A protein surface that mixes oily and charged groups poses a double problem: a binder must cover the hydrophobic patches without stranding the charges away from water or a partner. The site considered here, on the pyocin activator protein PrtN from Rhodobacterales, is largely helical, with aromatic and aliphatic side chains lying among arginines and lysines.

The target sequence was: MTTLMLLLARHDGQEDLSFREMAKEYFGLEPEALERKMKNGRIQFDLPTKGANAIRTSRIPLTHLAKYIQERRAAAIGGMKEYGQD

The starting minibinder, 93 residues long, was: SMSMPELISNSLAYAEILVKEGAKVAKEEKKQKKEGGKEAVEKAEKAADKKVAQLVGVYFLLIVLILENPHSPALAALEKQAKRVKEAIAGIS

In silico complex, binder last:
Amino acid sequence: MTTLMLLLARHDGQEDLSFREMAKEYFGLEPEALERKMKNGRIQFDLPTKGANAIRTSRIPLTHLAKYIQERRAAAIGGMKEYGQD
Amino acid sequence: SMSMPELISNSLAYAEILVKEGAKVAKEEKKQKKEGGKEAVEKAEKAADKKVAQLVGVYFLLIVLILENPHSPALAALEKQAKRVKEAIAGIS
Repeated sequence: MTTLMLLLARHDGQEDLSFREMAKEYFGLEPEALERKMKNGRIQFDLPTKGANAIRTSRIPLTHLAKYIQERRAAAIGGMKEYGQD
Repeated sequence: SMSMPELISNSLAYAEILVKEGAKVAKEEKKQKKEGGKEAVEKAEKAADKKVAQLVGVYFLLIVLILENPHSPALAALEKQAKRVKEAIAGIS
């Protein structure tokens, strides 16, 4: 089952999330804390739109979130294997 | 290759290590921002950047494991470690 299918099932087929929903449910952070970490570069999550909208009013497509989650998961598995070698 | 039980067990252990390292990195960054020169601050910030990236990665590994394994006897442990990882991310400015 793909990450996108898991997200769609979790959100009842809803295709996007508010920034607040995403921050709390998928980063475990309050939205202002996630925004701060995105702005200072510590969390490298790029918004899918480049409009004049503020970060906190953005809506996040589940396709975009699923891609990010899969990339971070893959990096974690690689890091975990390298840790066992050190 | 890892079986699903091995992946879960190893992910729980890896998360524990990263949480403990994250606390140390957060403390060091706060110290250097108060006392250190520019190079010491930059070194501490780079270490914090790396640790946040690792913590975010393991957080999403745990979240996907929870979603993929809704009946696992390990769910309580996975959720506990996910909570600890998200708290560690929040603790690094």

All effects on binding described here came from a structure prediction model, as did the structures, and none was measured in a laboratory. Each design was compared with the parent sequence, the best one up to that point. Target residues are labelled as such; all others belong to the binder.

## Design 1: V52→W

Once V52→W was introduced, the binder was predicted to bind more loosely. In helix 2, V52 had rested against target R42. The much larger tryptophan reached target F27, L29, K37 and I43, but V56 lost target I43, Y59 lost target F27, and the salt bridge from E29 to target R42 broke. The ring probably gained its contacts at its neighbours' expense, and valine was retained.

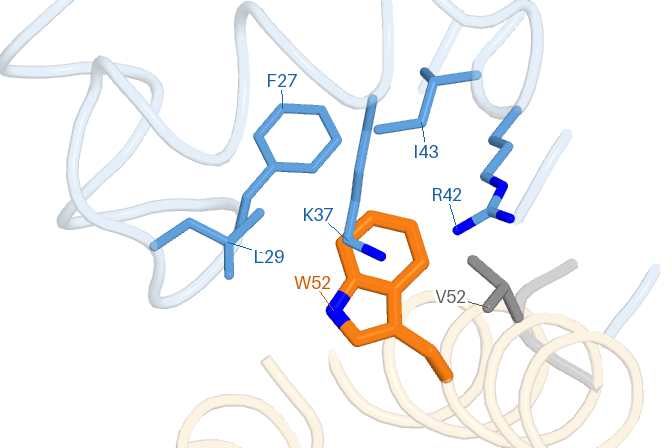
V52→W beside target F27, L29, K37, R42 and I43, with the old side chain gray, the new one orange and target residues blue. These views use one predicted model apiece and draw its polar contacts as dashes; the text follows the consensus of the predictions, so the two can differ.

## Design 2: E29→Q

The modelled complex with the E29→Q variant was about as tight as that of the parent sequence, which stayed. Removing this helix 1 charge ended its salt bridge to target R42. However, E45 formed a salt bridge and a backbone hydrogen bond with the same arginine, which may have compensated.

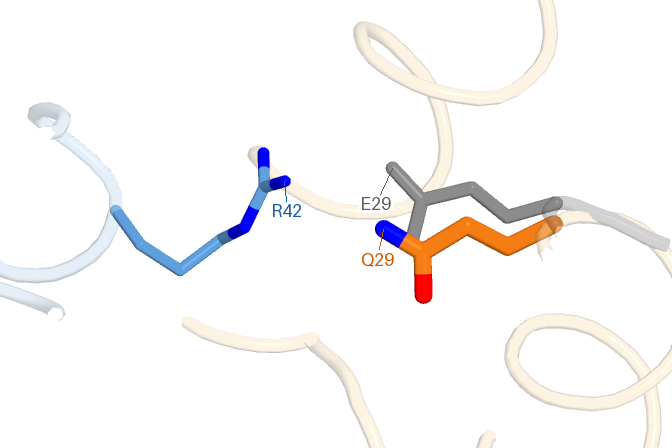
E29→Q beside target R42.

## Design 3: I92→F

The I92→F variant was predicted to associate with the target more readily, and it became the parent sequence. Both residues, in the C-terminal loop, made a backbone hydrogen bond to target K37. Phenylalanine offers more hydrophobic surface, but the unchanged contacts did not explain the gain.

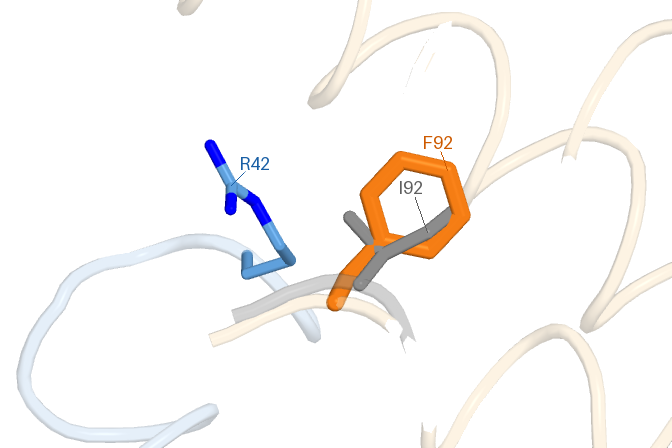
I92→F with target R42.

## Design 4: V52→E

When V52→E was examined, predicted binding was greatly diminished, and the mutation was dropped. Glutamate exchanged valine's packing against target R42 for salt bridges to target K37 and R42. Farther along helix 2, V56 lost target R72 and L61 lost target R73. Stripping water from a carboxylate is costly, and the new ion pairs apparently failed to repay that cost and the lost packing.

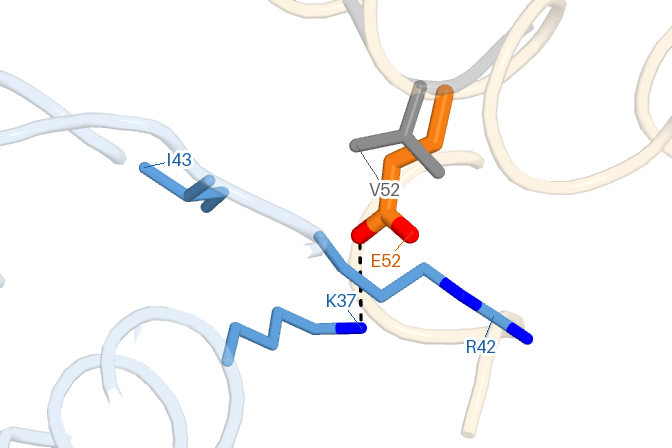
V52→E among target K37, R42 and I43.

## Design 5: S93→D

With S93→D in place, the binder was expected to bind much as before, so serine stayed. The terminal serine had only grazed target R36, K37, N40 and R42, whereas aspartate made a backbone hydrogen bond to target R42. A bond at a presumably mobile chain end may be worth little.

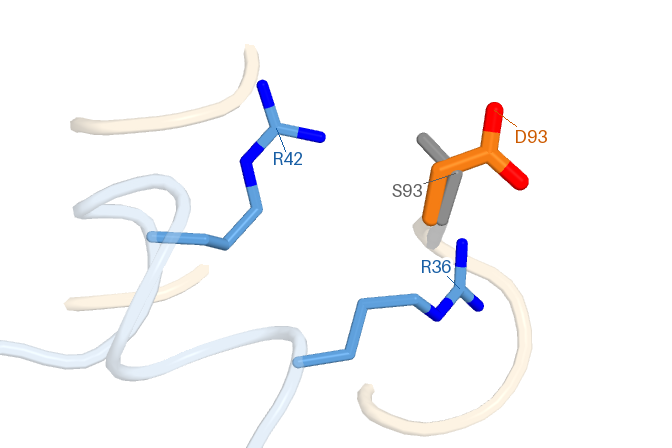
S93→D near target R36 and R42.

## Design 6: Y14→V + E29→Y

The complex with the Y14→V + E29→Y variant was computed to be far weaker, and neither mutation was kept. In helix 1, Y14 had covered target G79, M80 and Y83, while E29 had paired with target R42. The variant could not be placed reliably on the target, leaving its contacts unknown. Losing the broad aromatic contact was one plausible cause, but the two mutations could not be separated.

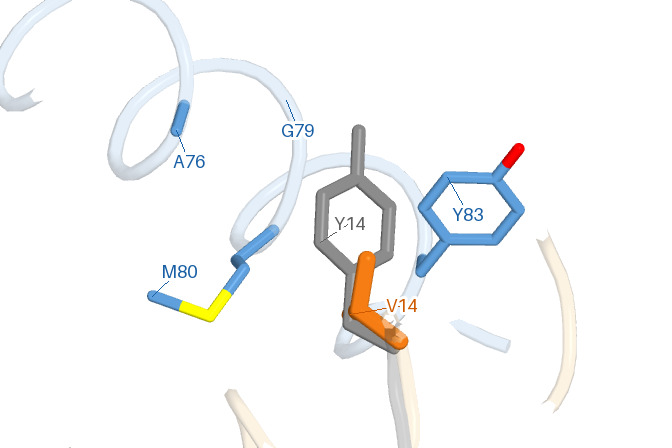
Y14→V with target A76, G79, M80 and Y83.

## Design 7: N10→M

The N10→M variant was predicted to associate about as readily as the parent sequence, which was retained. Like asparagine, methionine at this helix 1 position lay against target M80. That target residue gained a contact with L61 and lost one with M2, suggesting that packing was merely redistributed.

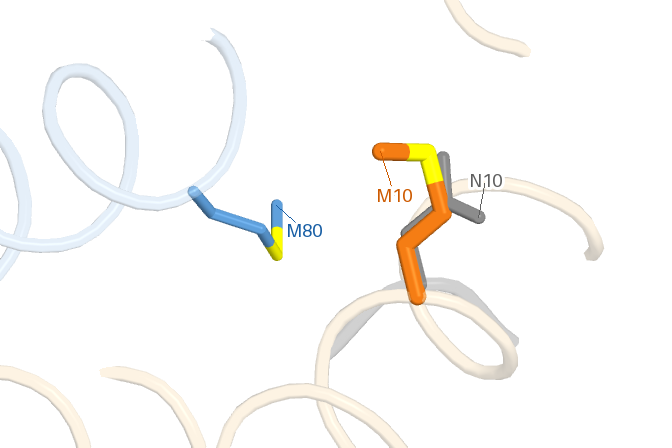
N10→M beside target M80.

## Design 8: E21→K

Next, E21→K was examined. Computed binding was essentially unaffected, and glutamate stayed. Either side chain only brushed target Y83 from helix 1, so the charge reversal probably lay too far toward the rim to matter.

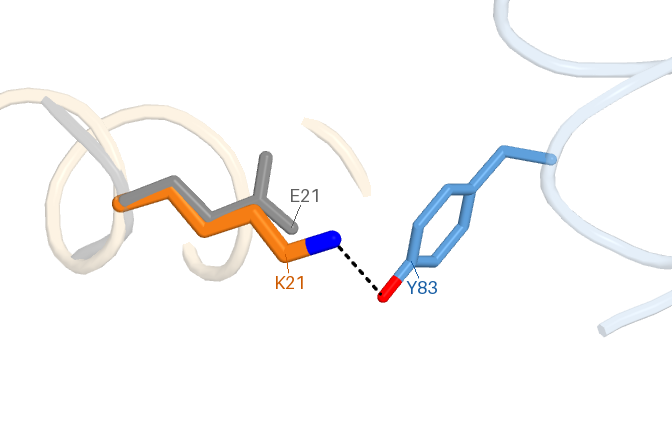
E21→K near target Y83.

## Design 9: N10→Y + V64→L

Once N10→Y + V64→L was introduced, predicted affinity remained about the same, and the pair was set aside. Tyrosine preserved the contact with target M80, while leucine in helix 2 kept target R73 and also reached target I69. Y59 and E68 gained packing too, though V56 lost target R72. More contact thus did not ensure a better design.

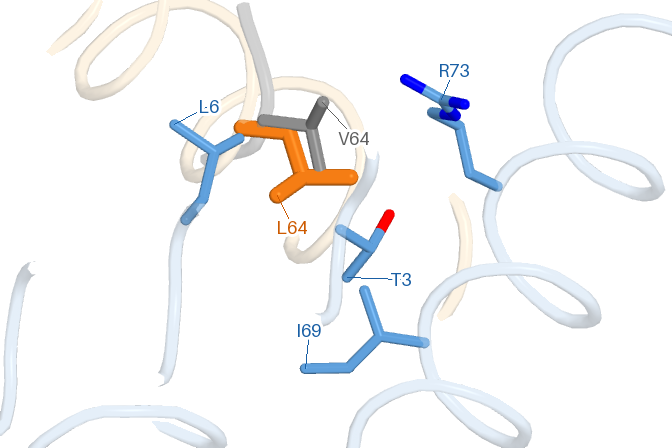
V64→L among target T3, L6, I69 and R73.

## Design 10: E29→Y + V56→F

The modelled complex with the E29→Y + V56→F variant was much looser, and both mutations were discarded. Y29 gave up the salt bridge to target R42 and found no lasting partner. In helix 2, V56 had touched target I43 and R72; phenylalanine met target F27, L29 and I43 instead. Despite gains elsewhere, V52, L61 and F92 lost contacts with target R42, R73 and K37, respectively. Crowding by F56 was plausible, but E29→Y also appeared in design 6 and could have been responsible.

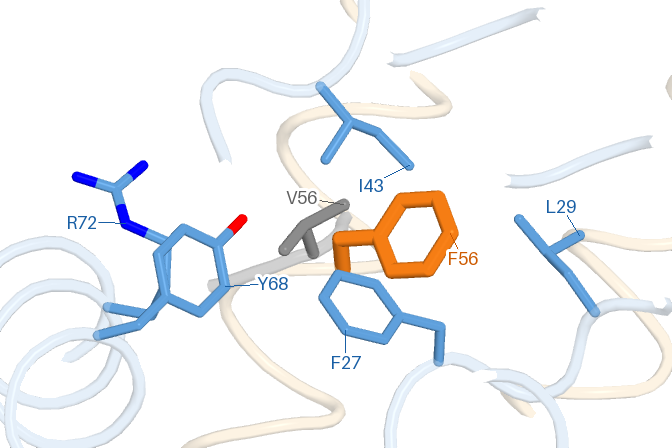
V56→F among target F27, L29, I43, Y68 and R72.

## Design 11: V64→S

The V64→S variant was expected to associate about as readily as the parent sequence, which it did not replace. Serine traded packing against target R73 for a hydrogen bond, E68 formed a salt bridge to that arginine, and L7 met target I77. These gains may only have balanced the loss of valine's hydrophobic contact.

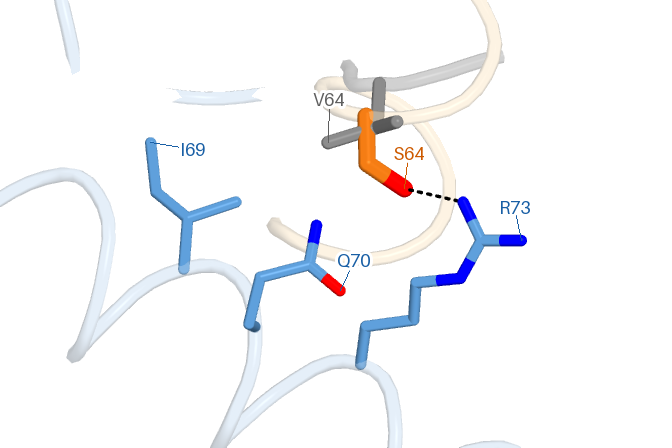
V64→S beside target I69, Q70 and R73.

## Design 12: S93→E

Here S93→E was examined, and predicted binding hardly changed. Serine's glancing contacts gave way to a backbone hydrogen bond with target N40. As with aspartate, an acidic side chain at the terminus offered no evident advantage, and serine remained.

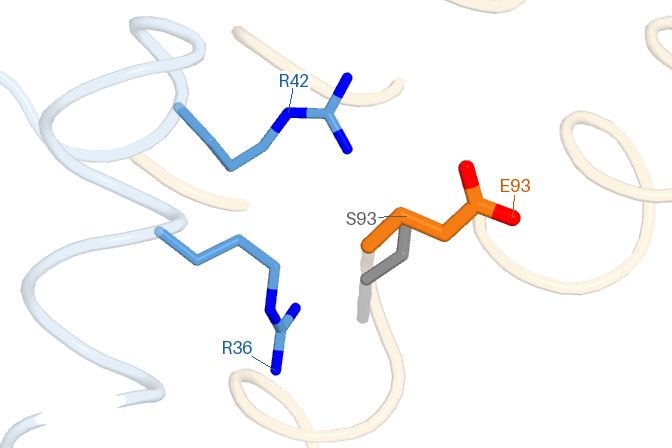
S93→E near target R36 and R42.

## Design 13: V64→S + K86→Q

With V64→S + K86→Q installed, the binder was predicted to hold the target more tightly, and both mutations entered the parent sequence. S64 and E68 again engaged target R73, and L7 again met target I77. In helix 3, glutamine kept lysine's packing against target G28 and added a hydrogen bond to its backbone. Y59 gained target Y26, while V56 lost target I43. Because V64→S alone had been neutral, K86→Q appeared to make the difference, at least alongside S64. Its neutral amide may suit exposed loop backbone better than a charged amine does.

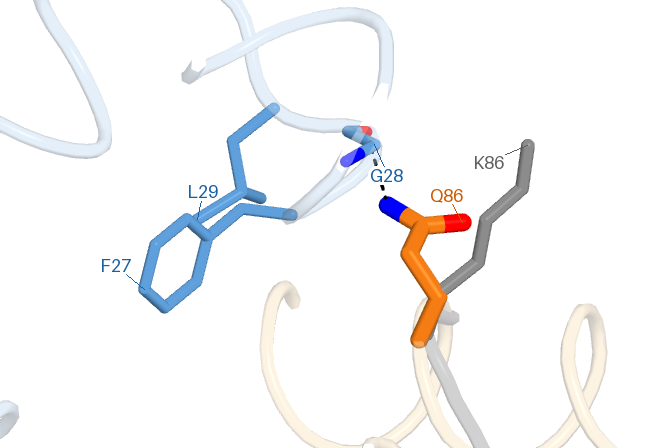
K86→Q beside target F27, G28 and L29.

## Design 14: L61→P

The complex with the L61→P variant was computed to be far less tight, so leucine stayed. Leucine had lain across target R73, A76 and I77, whereas proline touched target R72, R73 and A76. M2 and N10 both lost target M80. Proline lacks the amide hydrogen needed within a helix, so it probably distorted helix 2 and shifted the surrounding interface.

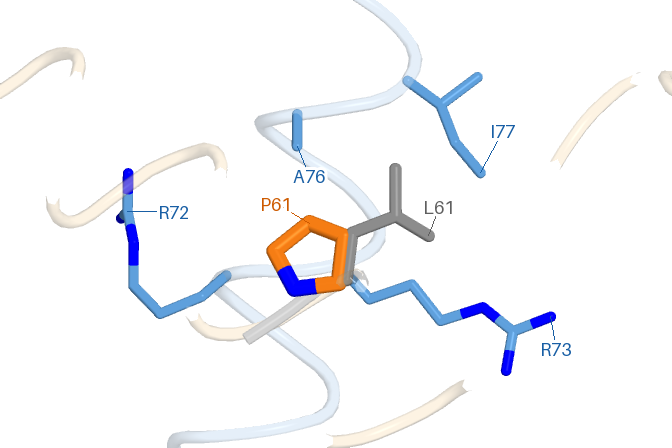
L61→P among target R72, R73, A76 and I77.

## Design 15: L61→Q + S64→W

The L61→Q + S64→W variant was predicted to associate about as readily as the parent sequence and was not carried forward. Glutamine replaced leucine's packing with a hydrogen bond to target R73. Tryptophan lost serine's bond to that arginine but lay against it, and both touched and hydrogen-bonded to target T3. The E68 salt bridge disappeared. Leucine was thus replaceable in this setting, consistent with proline having harmed the backbone.

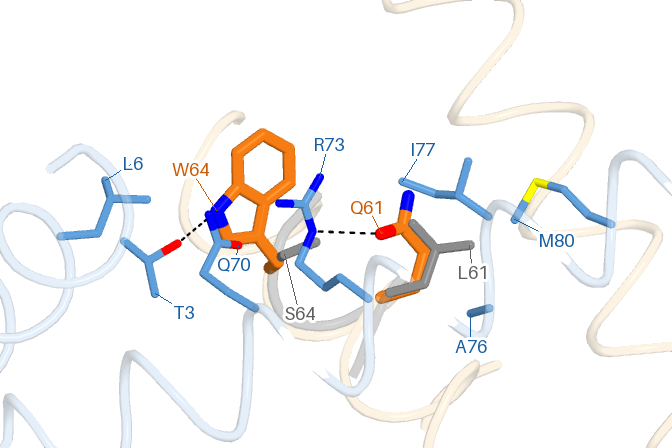
L61→Q + S64→W with target T3, L6, Q70, R73, A76, I77 and M80.

## Design 16: L7→V + F60→Q

When L7→V + F60→Q was examined, modelled binding was largely unaffected, and the parent sequence stood. The shorter V7 left target I77 and only skimmed target M80. In helix 2, F60 had contacted target Y26, F27, Y68, I69 and R72. Glutamine kept the last three and hydrogen-bonded to the backbone of target Y26, perhaps offsetting the lost aromatic packing.

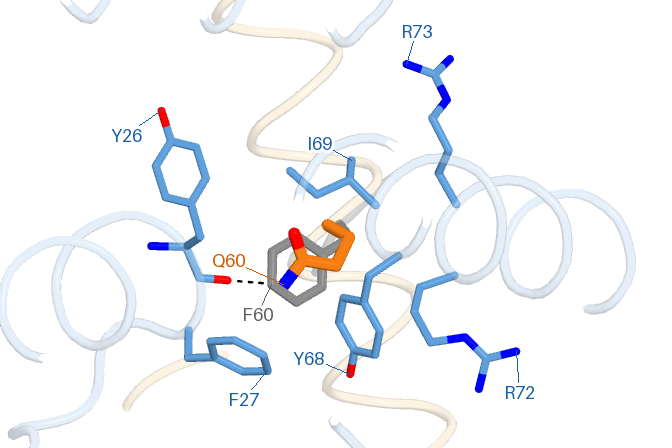
F60→Q among target Y26, F27, Y68, I69, R72 and R73.

## Design 17: Y59→L

Once Y59→L was introduced, the binder was predicted to bind more tightly, and this became the parent sequence. Tyrosine in helix 2 had pressed against target Y26 and F27, which leucine scarcely reached. Meanwhile V56, I63 and L67 gained packing against target I43, Y26 and L6, respectively, although hydrogen bonds from Q86 to target G28 and from S93 to target N40 were lost. The smaller side chain may have let the whole helix settle more closely.

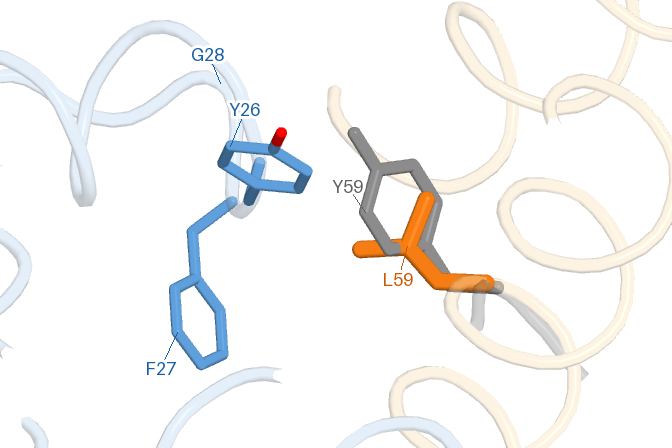
Y59→L beside target Y26, F27 and G28.

## Design 18: S93→D

The computed complex with the S93→D variant was about as tight as that of the parent sequence, which was kept. This time serine held the backbone hydrogen bond to target R42, and aspartate only grazed target K37, N40 and R42. Neither gaining that bond in design 5 nor losing it here seemed to matter.

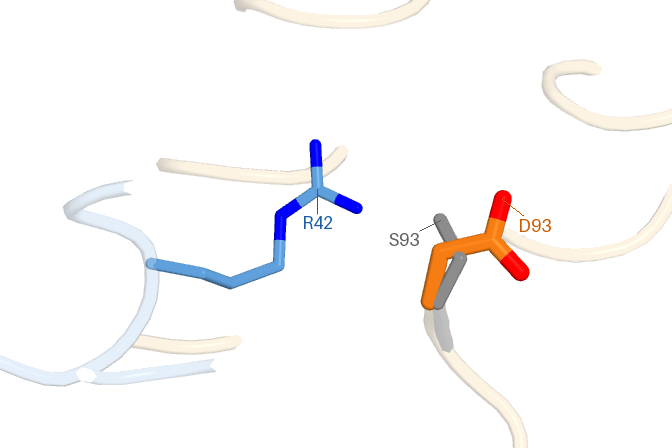
S93→D near target R42.

## Design 19: Q54→P + G57→N

The Q54→P + G57→N variant was expected to associate about as readily as the parent sequence, and neither helix 2 mutation was kept. Position 54 had no persistent target partner before or after. Glycine had scarcely met target R72 and A76, whereas asparagine hydrogen-bonded to target R72 and rested against target A75 and A76. V56 lost target R72. The new contacts may have offset a cost from proline, or proline may have been tolerable here.

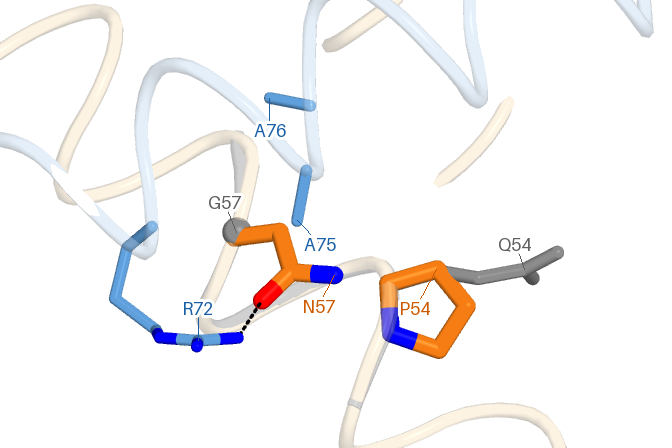
Q54→P + G57→N with target R72, A75 and A76.

## What the predictions favored

The best sequence was design 17, which carried Y59→L + V64→S + K86→Q + I92→F. It was predicted to bind far better than the starting binder, through a confidently modelled interface.

Its sequence was: SMSMPELISNSLAYAEILVKEGAKVAKEEKKQKKEGGKEAVEKAEKAADKKVAQLVGVLFLLISLILENPHSPALAALEKQAKRVQEAIAGFS

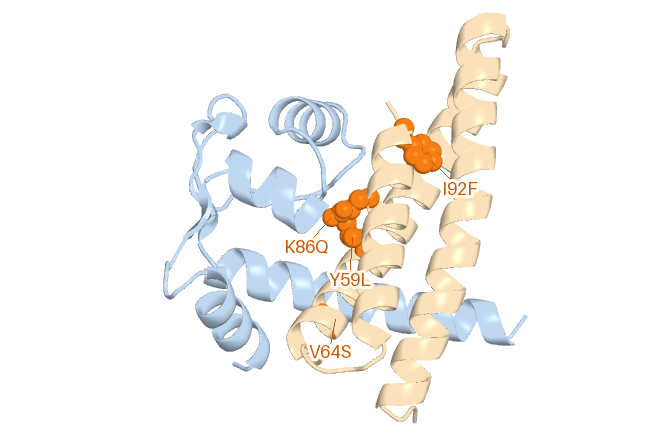
The whole final complex, with the target pale blue, the binder pale orange and side chains that differ from the start shown as orange spheres.

The predictions favored a largely hydrophobic face on helix 2, with V52 against target R42, V56 against target I43 and R72, F60 among the target's aromatic rings, and L61 across target R73, A76 and I77. Leucine was preferred to tyrosine at position 59, with I63 and L67 extending the packed surface. Helix 1 covered target I77, M80 and Y83 through L7, N10, Y14 and I17.

Polar partners bordered this face: E29 and D49 paired with target R42, and S64 and E68 engaged target R73. The predictions favored glutamine at position 86, which in the final complex bonded to the backbone of target Y26, and phenylalanine at 92, for reasons the contacts left unclear. Positions 10, 21, 64 and 93 accepted varied side chains, and even 60 and 61 accepted glutamine within paired mutations.

The changes to avoid were a bulky or acidic residue at 52, proline at 61, and tyrosine at 29 combined with either Y14→V or V56→F. Overall, the predictions favored side chains that let their neighbours pack well over those that simply made more contacts of their own.